Designing a minibinder for a Streptomyces subtilisin inhibitor domain-containing protein

A site that mixes greasy and charged surface poses two problems at once: a binder has to cover nonpolar side chains while finding partners for the polar groups it takes out of water. The target here, a subtilisin inhibitor domain-containing protein from Streptomyces, presented such a site, with leucines and prolines alongside acidic and basic residues. All the structures and binding outcomes below were computed, not measured.

Target sequence: MLRLAAFAVTSALAAAAAGPLPPLSRLGELLETPDRLTIAMSATGNPRLDREYRLECDPVGGDHPWKVESCARLDQLTKERKDPFAPVSDRQACSLQHGGPATARITGTWDGRKVDATFRRTNGCEINRWDELEPLLPPGRS

Starting binder, 65 residues with two helices: DEDDPNETEIGRRFRHARRILKREHMEELAKLRKTKSKEEVEAYKAGFAEFMELVDEIEAAALAQ

Here is the predicted structure of the unmutated complex.
């Protein structure tokens, strides 16, 4: 017996007892919210890079000069269960390296999550965090 | 990375959505295993499986137009 009338299927979901199942609206949200980021860079030492770029993934799009490689890198990090945009921990000891004045802000959506992350090169931890995103963020002078 | 040139735009959107839904499911499952009984965890897993069957039906309907 085929249960084709189940389009109103979000009614009566019993999973509330065990934990939240996604609502049907989450599916709609994901269908309409592609991987799409805005990358704003400043003080890179190259004025032509000191601007905003758009990056779209799956499918690849936008005007980022390394969009194909950047999408691949972000996907790789996500498959490795790493958050590409996680801030440096406040409790982490970091070297006193300084990688120059470059900063970046990345906003948008990635992997179904809102992104608003700021990047800098002001110590060894921040430099490593920046460099993990190459080529999405340009290499520093390191 | 796994672009299929024959995949429809609708199919691509559903593949993207499924990938994220499955990741979120695994994260929730890990939390539930720390705090809920085995029976409650299995009910959640079964509910998610039914939800993903619905996603399959919705995609099939969208592709059929």
């Amino acid at each position: 017996m085929l249960r084709l009338a189940a389009f109103a299927v979000t009614s009566a979901l019993a999973a509330a007892a065990a934990g939240p199942l996604p609502p049907l609206s989450r599916l709609g949200e994901l269908l309409e919210t592609p991987d799409r980021l805005t990358i704003a860079m400043s003080a890179t030492g190259n004025p032509r890079l000191d601007r905003e770029y758009r990056l779209e993934c799956d499918p690849v799009g936008g005007d980022h000069p390394w969009k194909v490689e950047s999408c691949a890198r972000l996907d790789q990090l996500t498959k490795e269960r790493k958050d590409p945009f996680a801030p440096v921990s406040d409790r982490q000891a970091c070297s006193l390296q300084h990688g120059g004045p470059a900063t970046a802000r990345i906003t948008g959506t990635w992997d179904g999550r809102k992104v608003d992350a700021t990047f800098r090169r002001t110590n060894g931890c921040e430099i490593n965090r920046w460099d993990e995103l190459e080529p999405l963020l340009p290499p520093g002078r390191s | 990375d796994e672009d299929d040139p024959n995949e429809t735009e609708i199919g691509r959107r559903f593949r993207h959505a499924r990938r994220i839904l499955k990741r979120e499911h695994m994260e929730e499952l890990a939390k539930l295993r720390k705090t809920k009984s085995k029976e409650e965890v299995e009910a959640y897993k079964a509910g998610f499986a039914e939800f993903m069957e619905l996603v399959d039906e919705i995609e099939a309907a969208a592709l059929a137009q």

In the starting model, helix 1 supplied most of the salt bridges and some packing, while helix 2 lay against nonpolar residues near the target's N-terminus. Each trial added mutations to the template, meaning the best design so far. Target residues are labelled as such, and all others belong to the binder.

Trial 1 tested R15D/E40R/Y44Q. With these present, the binder's hold was predicted to loosen. D15 gave up the arginine's salt bridge to target D58, and R40 only grazed target A18. Q44 hydrogen bonded to the backbone of target G19 and P20 but lost the tyrosine's packing against target L21. Reversing the charge at 15 was a plausible cost, though it was not isolated.

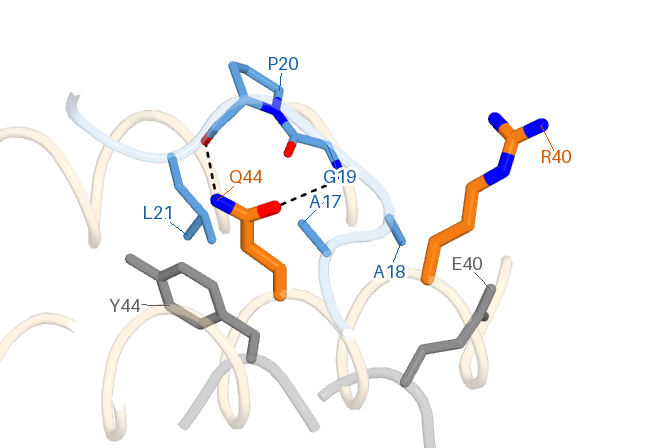
Y44Q and E40R near target A18, G19, P20 and L21, with old side chains gray, new ones orange and target residues blue. These views use one predicted model apiece and draw its polar contacts as dashes; only those that persist from model to model count as bonds in the text.

Trial 2, variant R12K/E40P/L54F, showed a computed loss in affinity. K12 no longer rested on target D58, F54 lay against target L24 instead of V9, and F14 left target L27. Proline lacks a backbone NH, so P40 may also have strained helix 2.

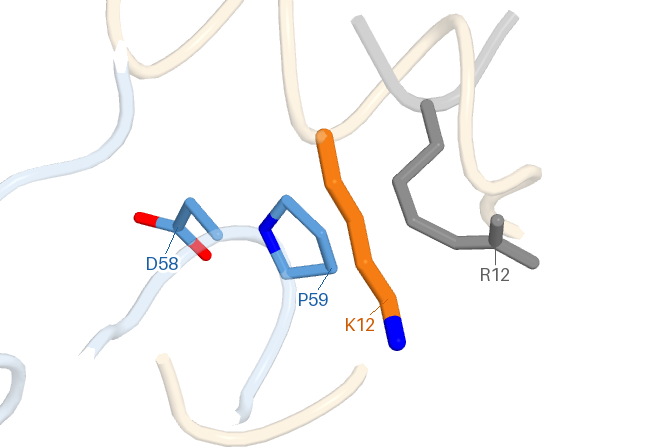
R12K near target D58 and P59.

Trial 3, the set R19H/L32Q/F48R, was predicted to roughly match the template, which was kept. H19 traded salt bridges with target D35 and D111 for a hydrogen bond to the latter, and Q32 left target G19. In a shifted pose, R48 lay against target L21 and P22, so losses and gains may have cancelled.

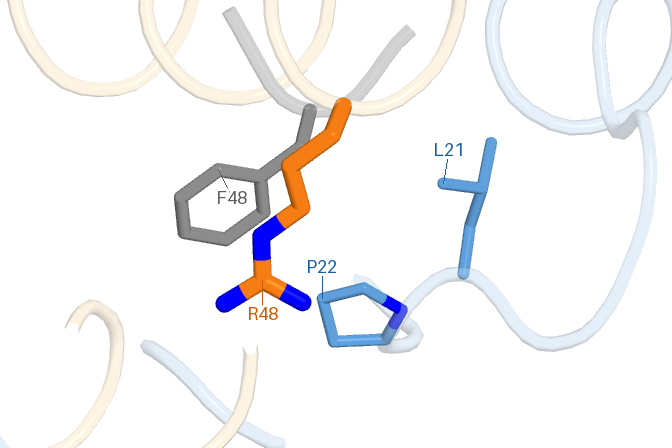
F48R near target L21 and P22.

Trial 4 introduced E2L/R15A/R23E/E40A, and the modelled hold loosened. R23 had both bridged to target D111 and hydrogen bonded to its backbone, whereas E23 sat near the like charge of target D75. A15 lost the bridge to target D58. Removing two cations from an acidic surface probably did the damage.

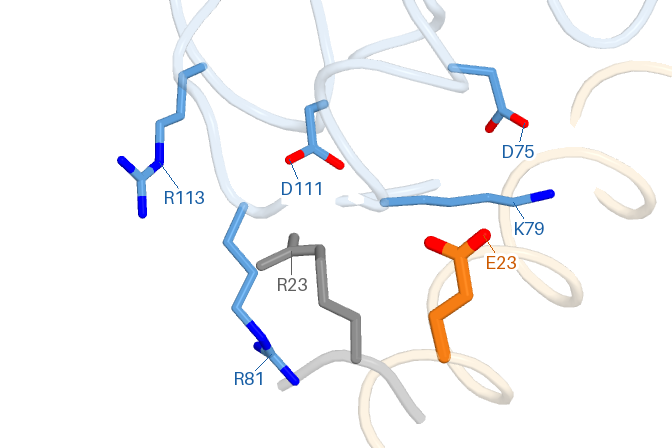
R23E among target D75, K79, D111 and R113.

Trial 5, variant R13I/A17V/R23D/Y44R, gave a large predicted loss in affinity. No reliable pose emerged, so only the old contacts offered clues. D23 put an acid where arginine had paired with target D111, and V17 added bulk where alanine had fitted against target L30.

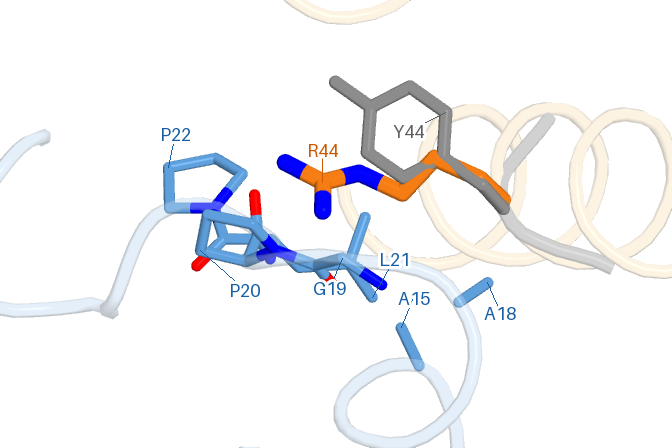
Y44R laid onto the template's pose, near target A18, G19, P20 and L21.

Trial 6, the single mutation H16R, was predicted to outperform the template. Histidine had hydrogen bonded to the backbone of target T33. Arginine kept that bond, added another to the backbone of target L30, lay against target P34 and formed a salt bridge with target D35. Its reach, charge and multiple donors apparently suited this cluster of oxygen atoms. H16R was carried forward.

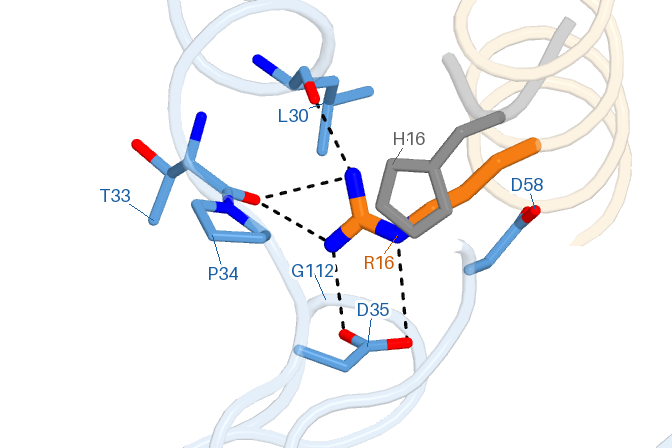
H16R with target L30, T33, P34 and D35.

Trial 7 tested R13L/G47V/F48W/F51L. With these present, the hold was predicted to loosen sharply, and the binder could not be placed with confidence. R13 had hydrogen bonded to the backbone of target L31, F48 had covered target P22, and F51 target P22 and L24. Reshaping three neighbouring positions on helix 2 may have spoiled that fit.

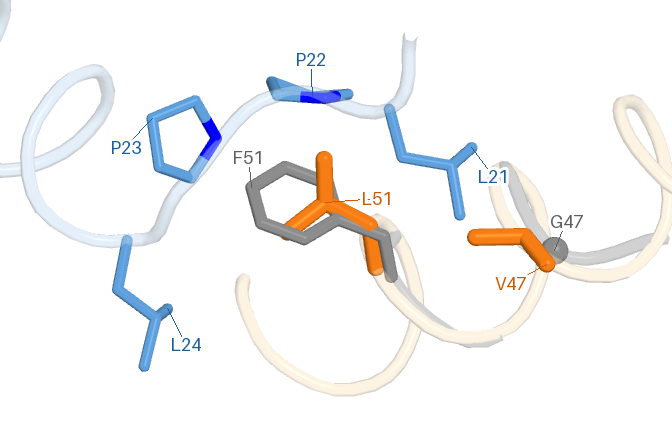
F51L and G47V laid onto the template's pose, beside target L21, P22, P23 and L24.

Trial 8, variant R16Y/R19H/E28H/L54M, came out with lower computed affinity. Y16 packed against the target and hydrogen bonded to target D35 and the backbone of target P34 and G112, while H19 hydrogen bonded to target D111. H28 and M54 kept their predecessors' packing. Both arginine salt bridges were gone, however, suggesting that neutral hydrogen bonds could not replace the pair.

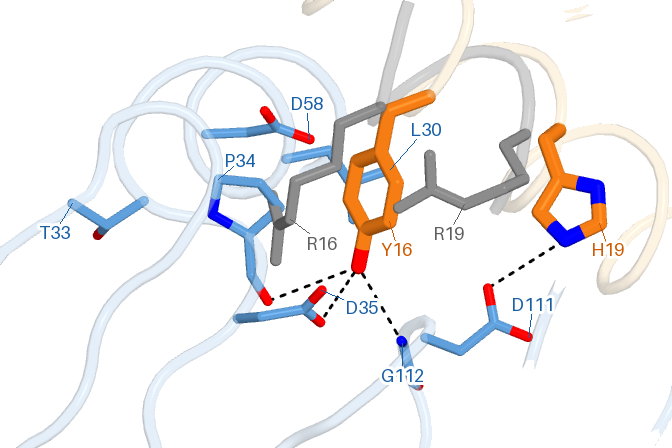
R16Y and R19H with target P34, D35, D111 and G112.

Trial 9, the set R13Q/K36M/F48E, stood above the template in predicted binding. Position 13 moved from target L31 to target D58, E48 gave up packing on target P22, and M36 made no lasting contact. The pose shifted, bringing salt bridges from D3 to target K79 and from R15 to target D75, and setting E9 against target P59. The gain may have come from this reseating, and all three mutations joined the template.

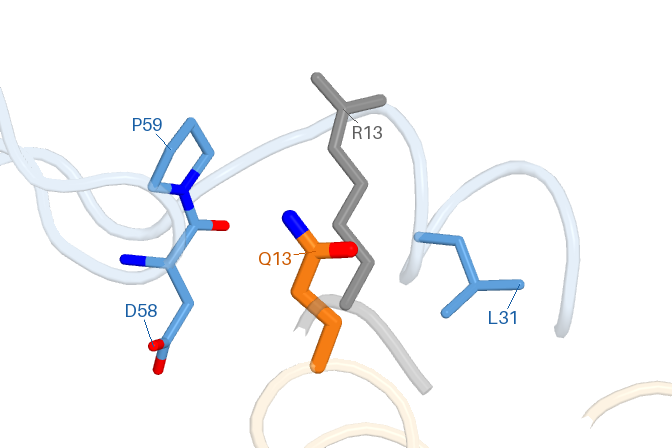
R13Q with target L31, D58 and P59.

Trial 10 introduced R15N/A17K/R23Q/E28D, and the expected hold became far looser, with no dependable pose. The mutations removed the arginines paired with target D75 and D111 and put a long, charged lysine where alanine had met target L30. Either change could have been costly.

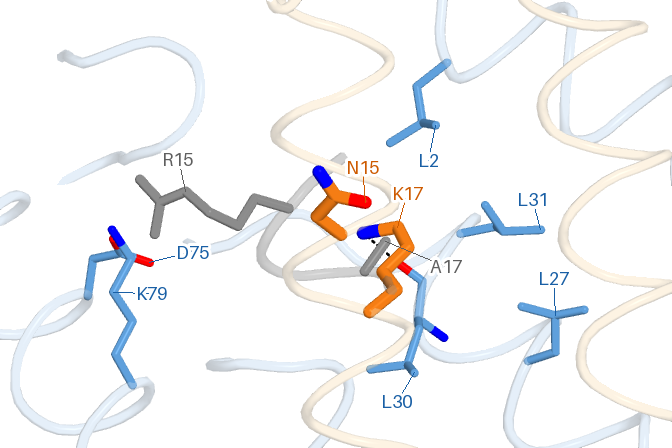
A17K and R15N laid onto the template's pose, near target L27, L30, D75 and K79.

Trial 11, variant E9L/Q13F/L21I/E24A, showed a large computed drop in affinity and no trustworthy placement. In the template, E9 and Q13 had touched target P59 and D58, and L21 had nestled among target R26, L27 and L30. Alanine could not keep the bridge from E24 to target R26, making it one suspect among four.

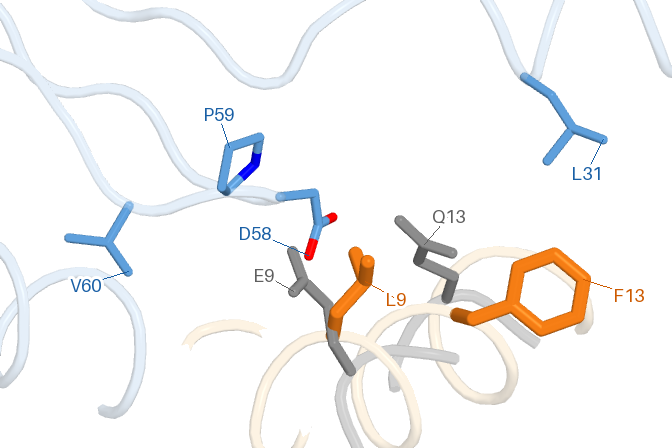
Q13F and E9L laid onto the template's pose, near target L31, D58, P59 and V60.

Trial 12, the set P5D/L21A/E57K, was predicted to underperform the template. Positions 5 and 57 had no stable contact before or after. A21 scarcely reached target L30, where leucine had packed against target R26, L27 and L30, so lost nonpolar burial was the likeliest cause. The bridge from D3 to target K79 also disappeared.

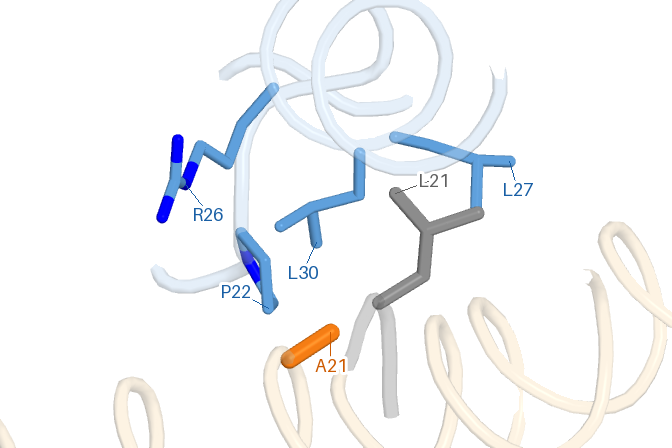
L21A with target P22, R26, L27 and L30.

Trial 13 tested R12H/A17V/F51T/I58V. With these present, the modelled hold loosened greatly. H12 lost a salt bridge to target D58, and T51 retained only target P23 from the phenylalanine's patch of target P22, P23 and L24. Both valines gained leucine contacts, but the pose moved and R15 parted from target D75. The extra packing evidently did not compensate.

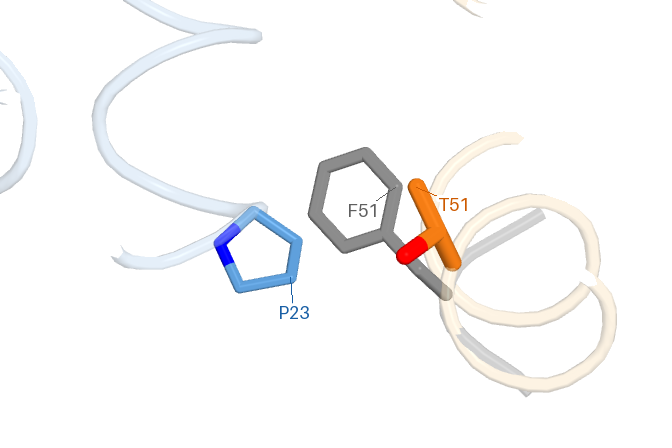
F51T beside target P23, with the old binder laid onto the new pose.

Trial 14, variant A30K/E48F/M52L/L63Q, gave a predicted gain in affinity. The contacts did not explain it: position 48 only brushed target L21 either way, and the others made no steady contact. An effect on the binder's own fold was possible. All four were carried forward, restoring the original F48.

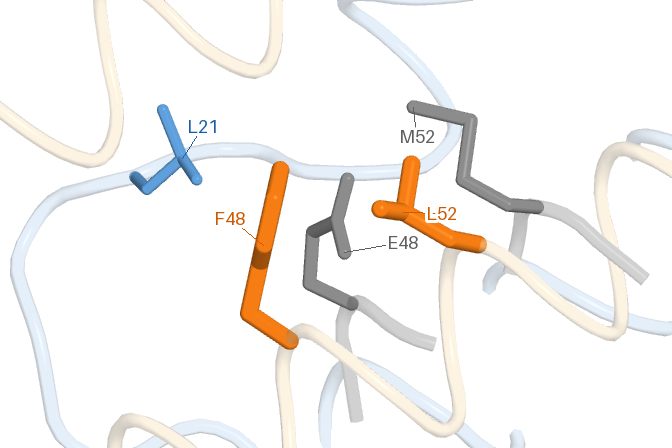
E48F and M52L, with target L21.

Trial 15, the set E24I/E28L/F51K, fell far below the template in predicted binding and yielded no reliable pose. I24 could not pair with target R26, and K51 put a charge where phenylalanine had covered target L13 and L24. Both changes probably mismatched the surface opposite them.

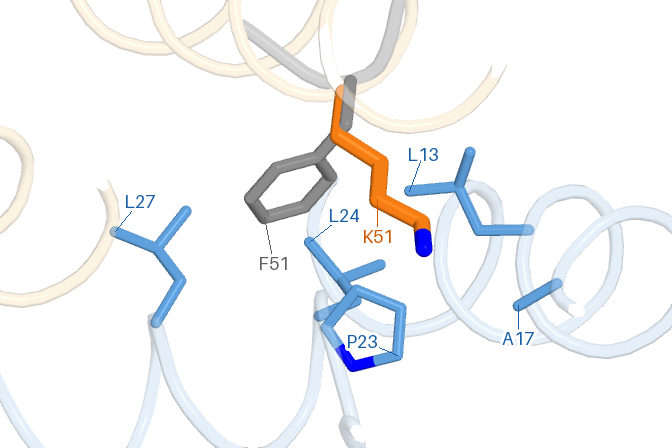
F51K laid onto the template's pose, near target L13, P23, L24 and L27.

Trial 16 introduced R12W/R16Y/E24L, and the computed hold loosened drastically, leaving the pose uncertain. The replaced residues had formed salt bridges with target D58, D35 and R26, respectively. Bulky, uncharged side chains were apparently poor substitutes, at least together.

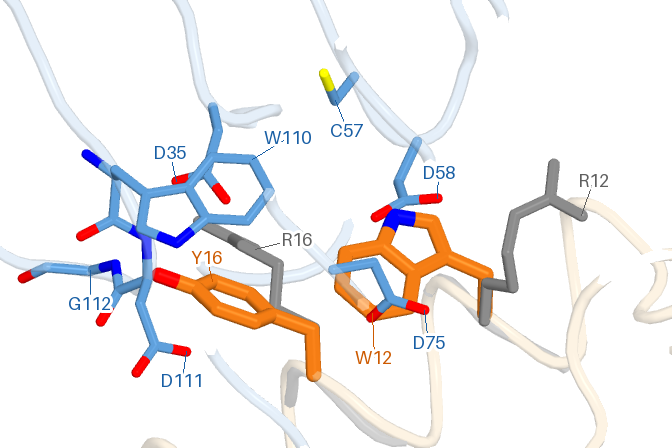
R16Y and R12W laid onto the template's pose, near target D35, D58, D75 and D111.

Trial 17, variant E24D, showed a predicted loss in affinity. Aspartate still bridged to target R26, but the pose shifted. Despite some new packing, the bridges from D3 to target K79 and from R15 to target D75 broke, and R23 approached the like charge of target R26. Being one methylene shorter, the acid may have pulled the binder out of position to reach its partner.

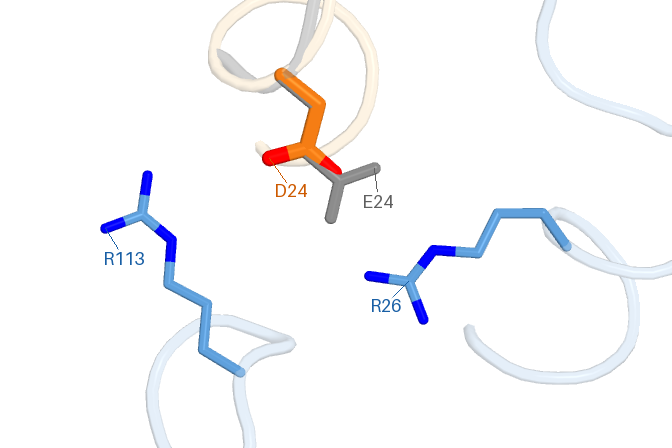
E24D with target R26 and R113, the old binder laid onto the new pose.

Trial 18, the single mutation R15Y, was predicted to underperform the template. Tyrosine kept the packing against target K79 and removed a like-charge pairing with it, but lost the bridge to target D75. D3 also let go of target K79. The arginine's attraction therefore seemed to outweigh its repulsion.

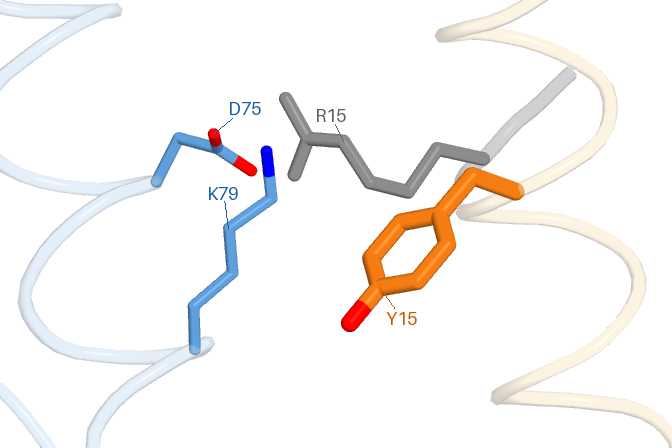
R15Y with target D75 and K79.

The best design overall came from trial 14. It carried R13Q/H16R/A30K/K36M/M52L/L63Q, had a confidently modelled interface, and was predicted to bind far better than the start.

Final sequence: DEDDPNETEIGRQFRRARRILKREHMEELKKLRKTMSKEEVEAYKAGFAEFLELVDEIEAAAQAQ

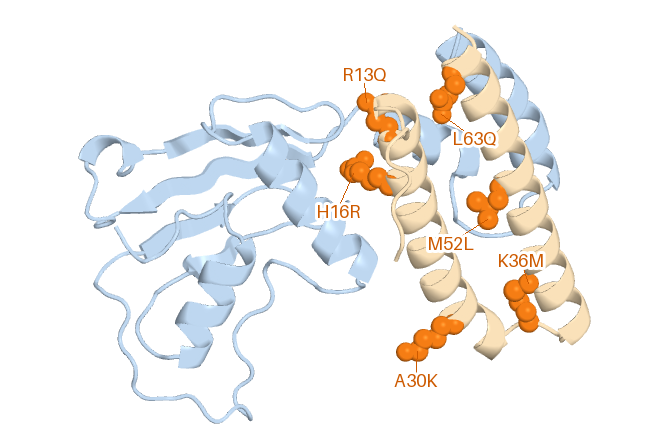
The whole final complex, with the target pale blue, the binder pale orange and side chains that differ from the start as orange spheres.

Against this target, the predictions favored a row of arginines on helix 1 facing aspartates: R12 to target D58, R15 to target D75, R16 to target D35 and nearby backbone, and R19 and R23 to target D111. Single mutations supported arginine at 15 and 16, while the evidence for 12 and 23 came from combined changes, and 19 tolerated histidine in one set. Position 24 did best with glutamate facing target R26, where even aspartate fell short, and D3 paired with target K79.

The predictions also favored nonpolar cover for the target's leucines: F14 on target L31, a small A17 with I20 and L21 on target L30, an aromatic F51 on target L13 and L24, and L54 and V55 alongside. Position 48 was more forgiving. The changes to avoid, mostly judged from combined mutations, were neutralizing or reversing the arginine row, shortening or removing the acid at 24, enlarging 17, trimming 21, and making 51 small or charged.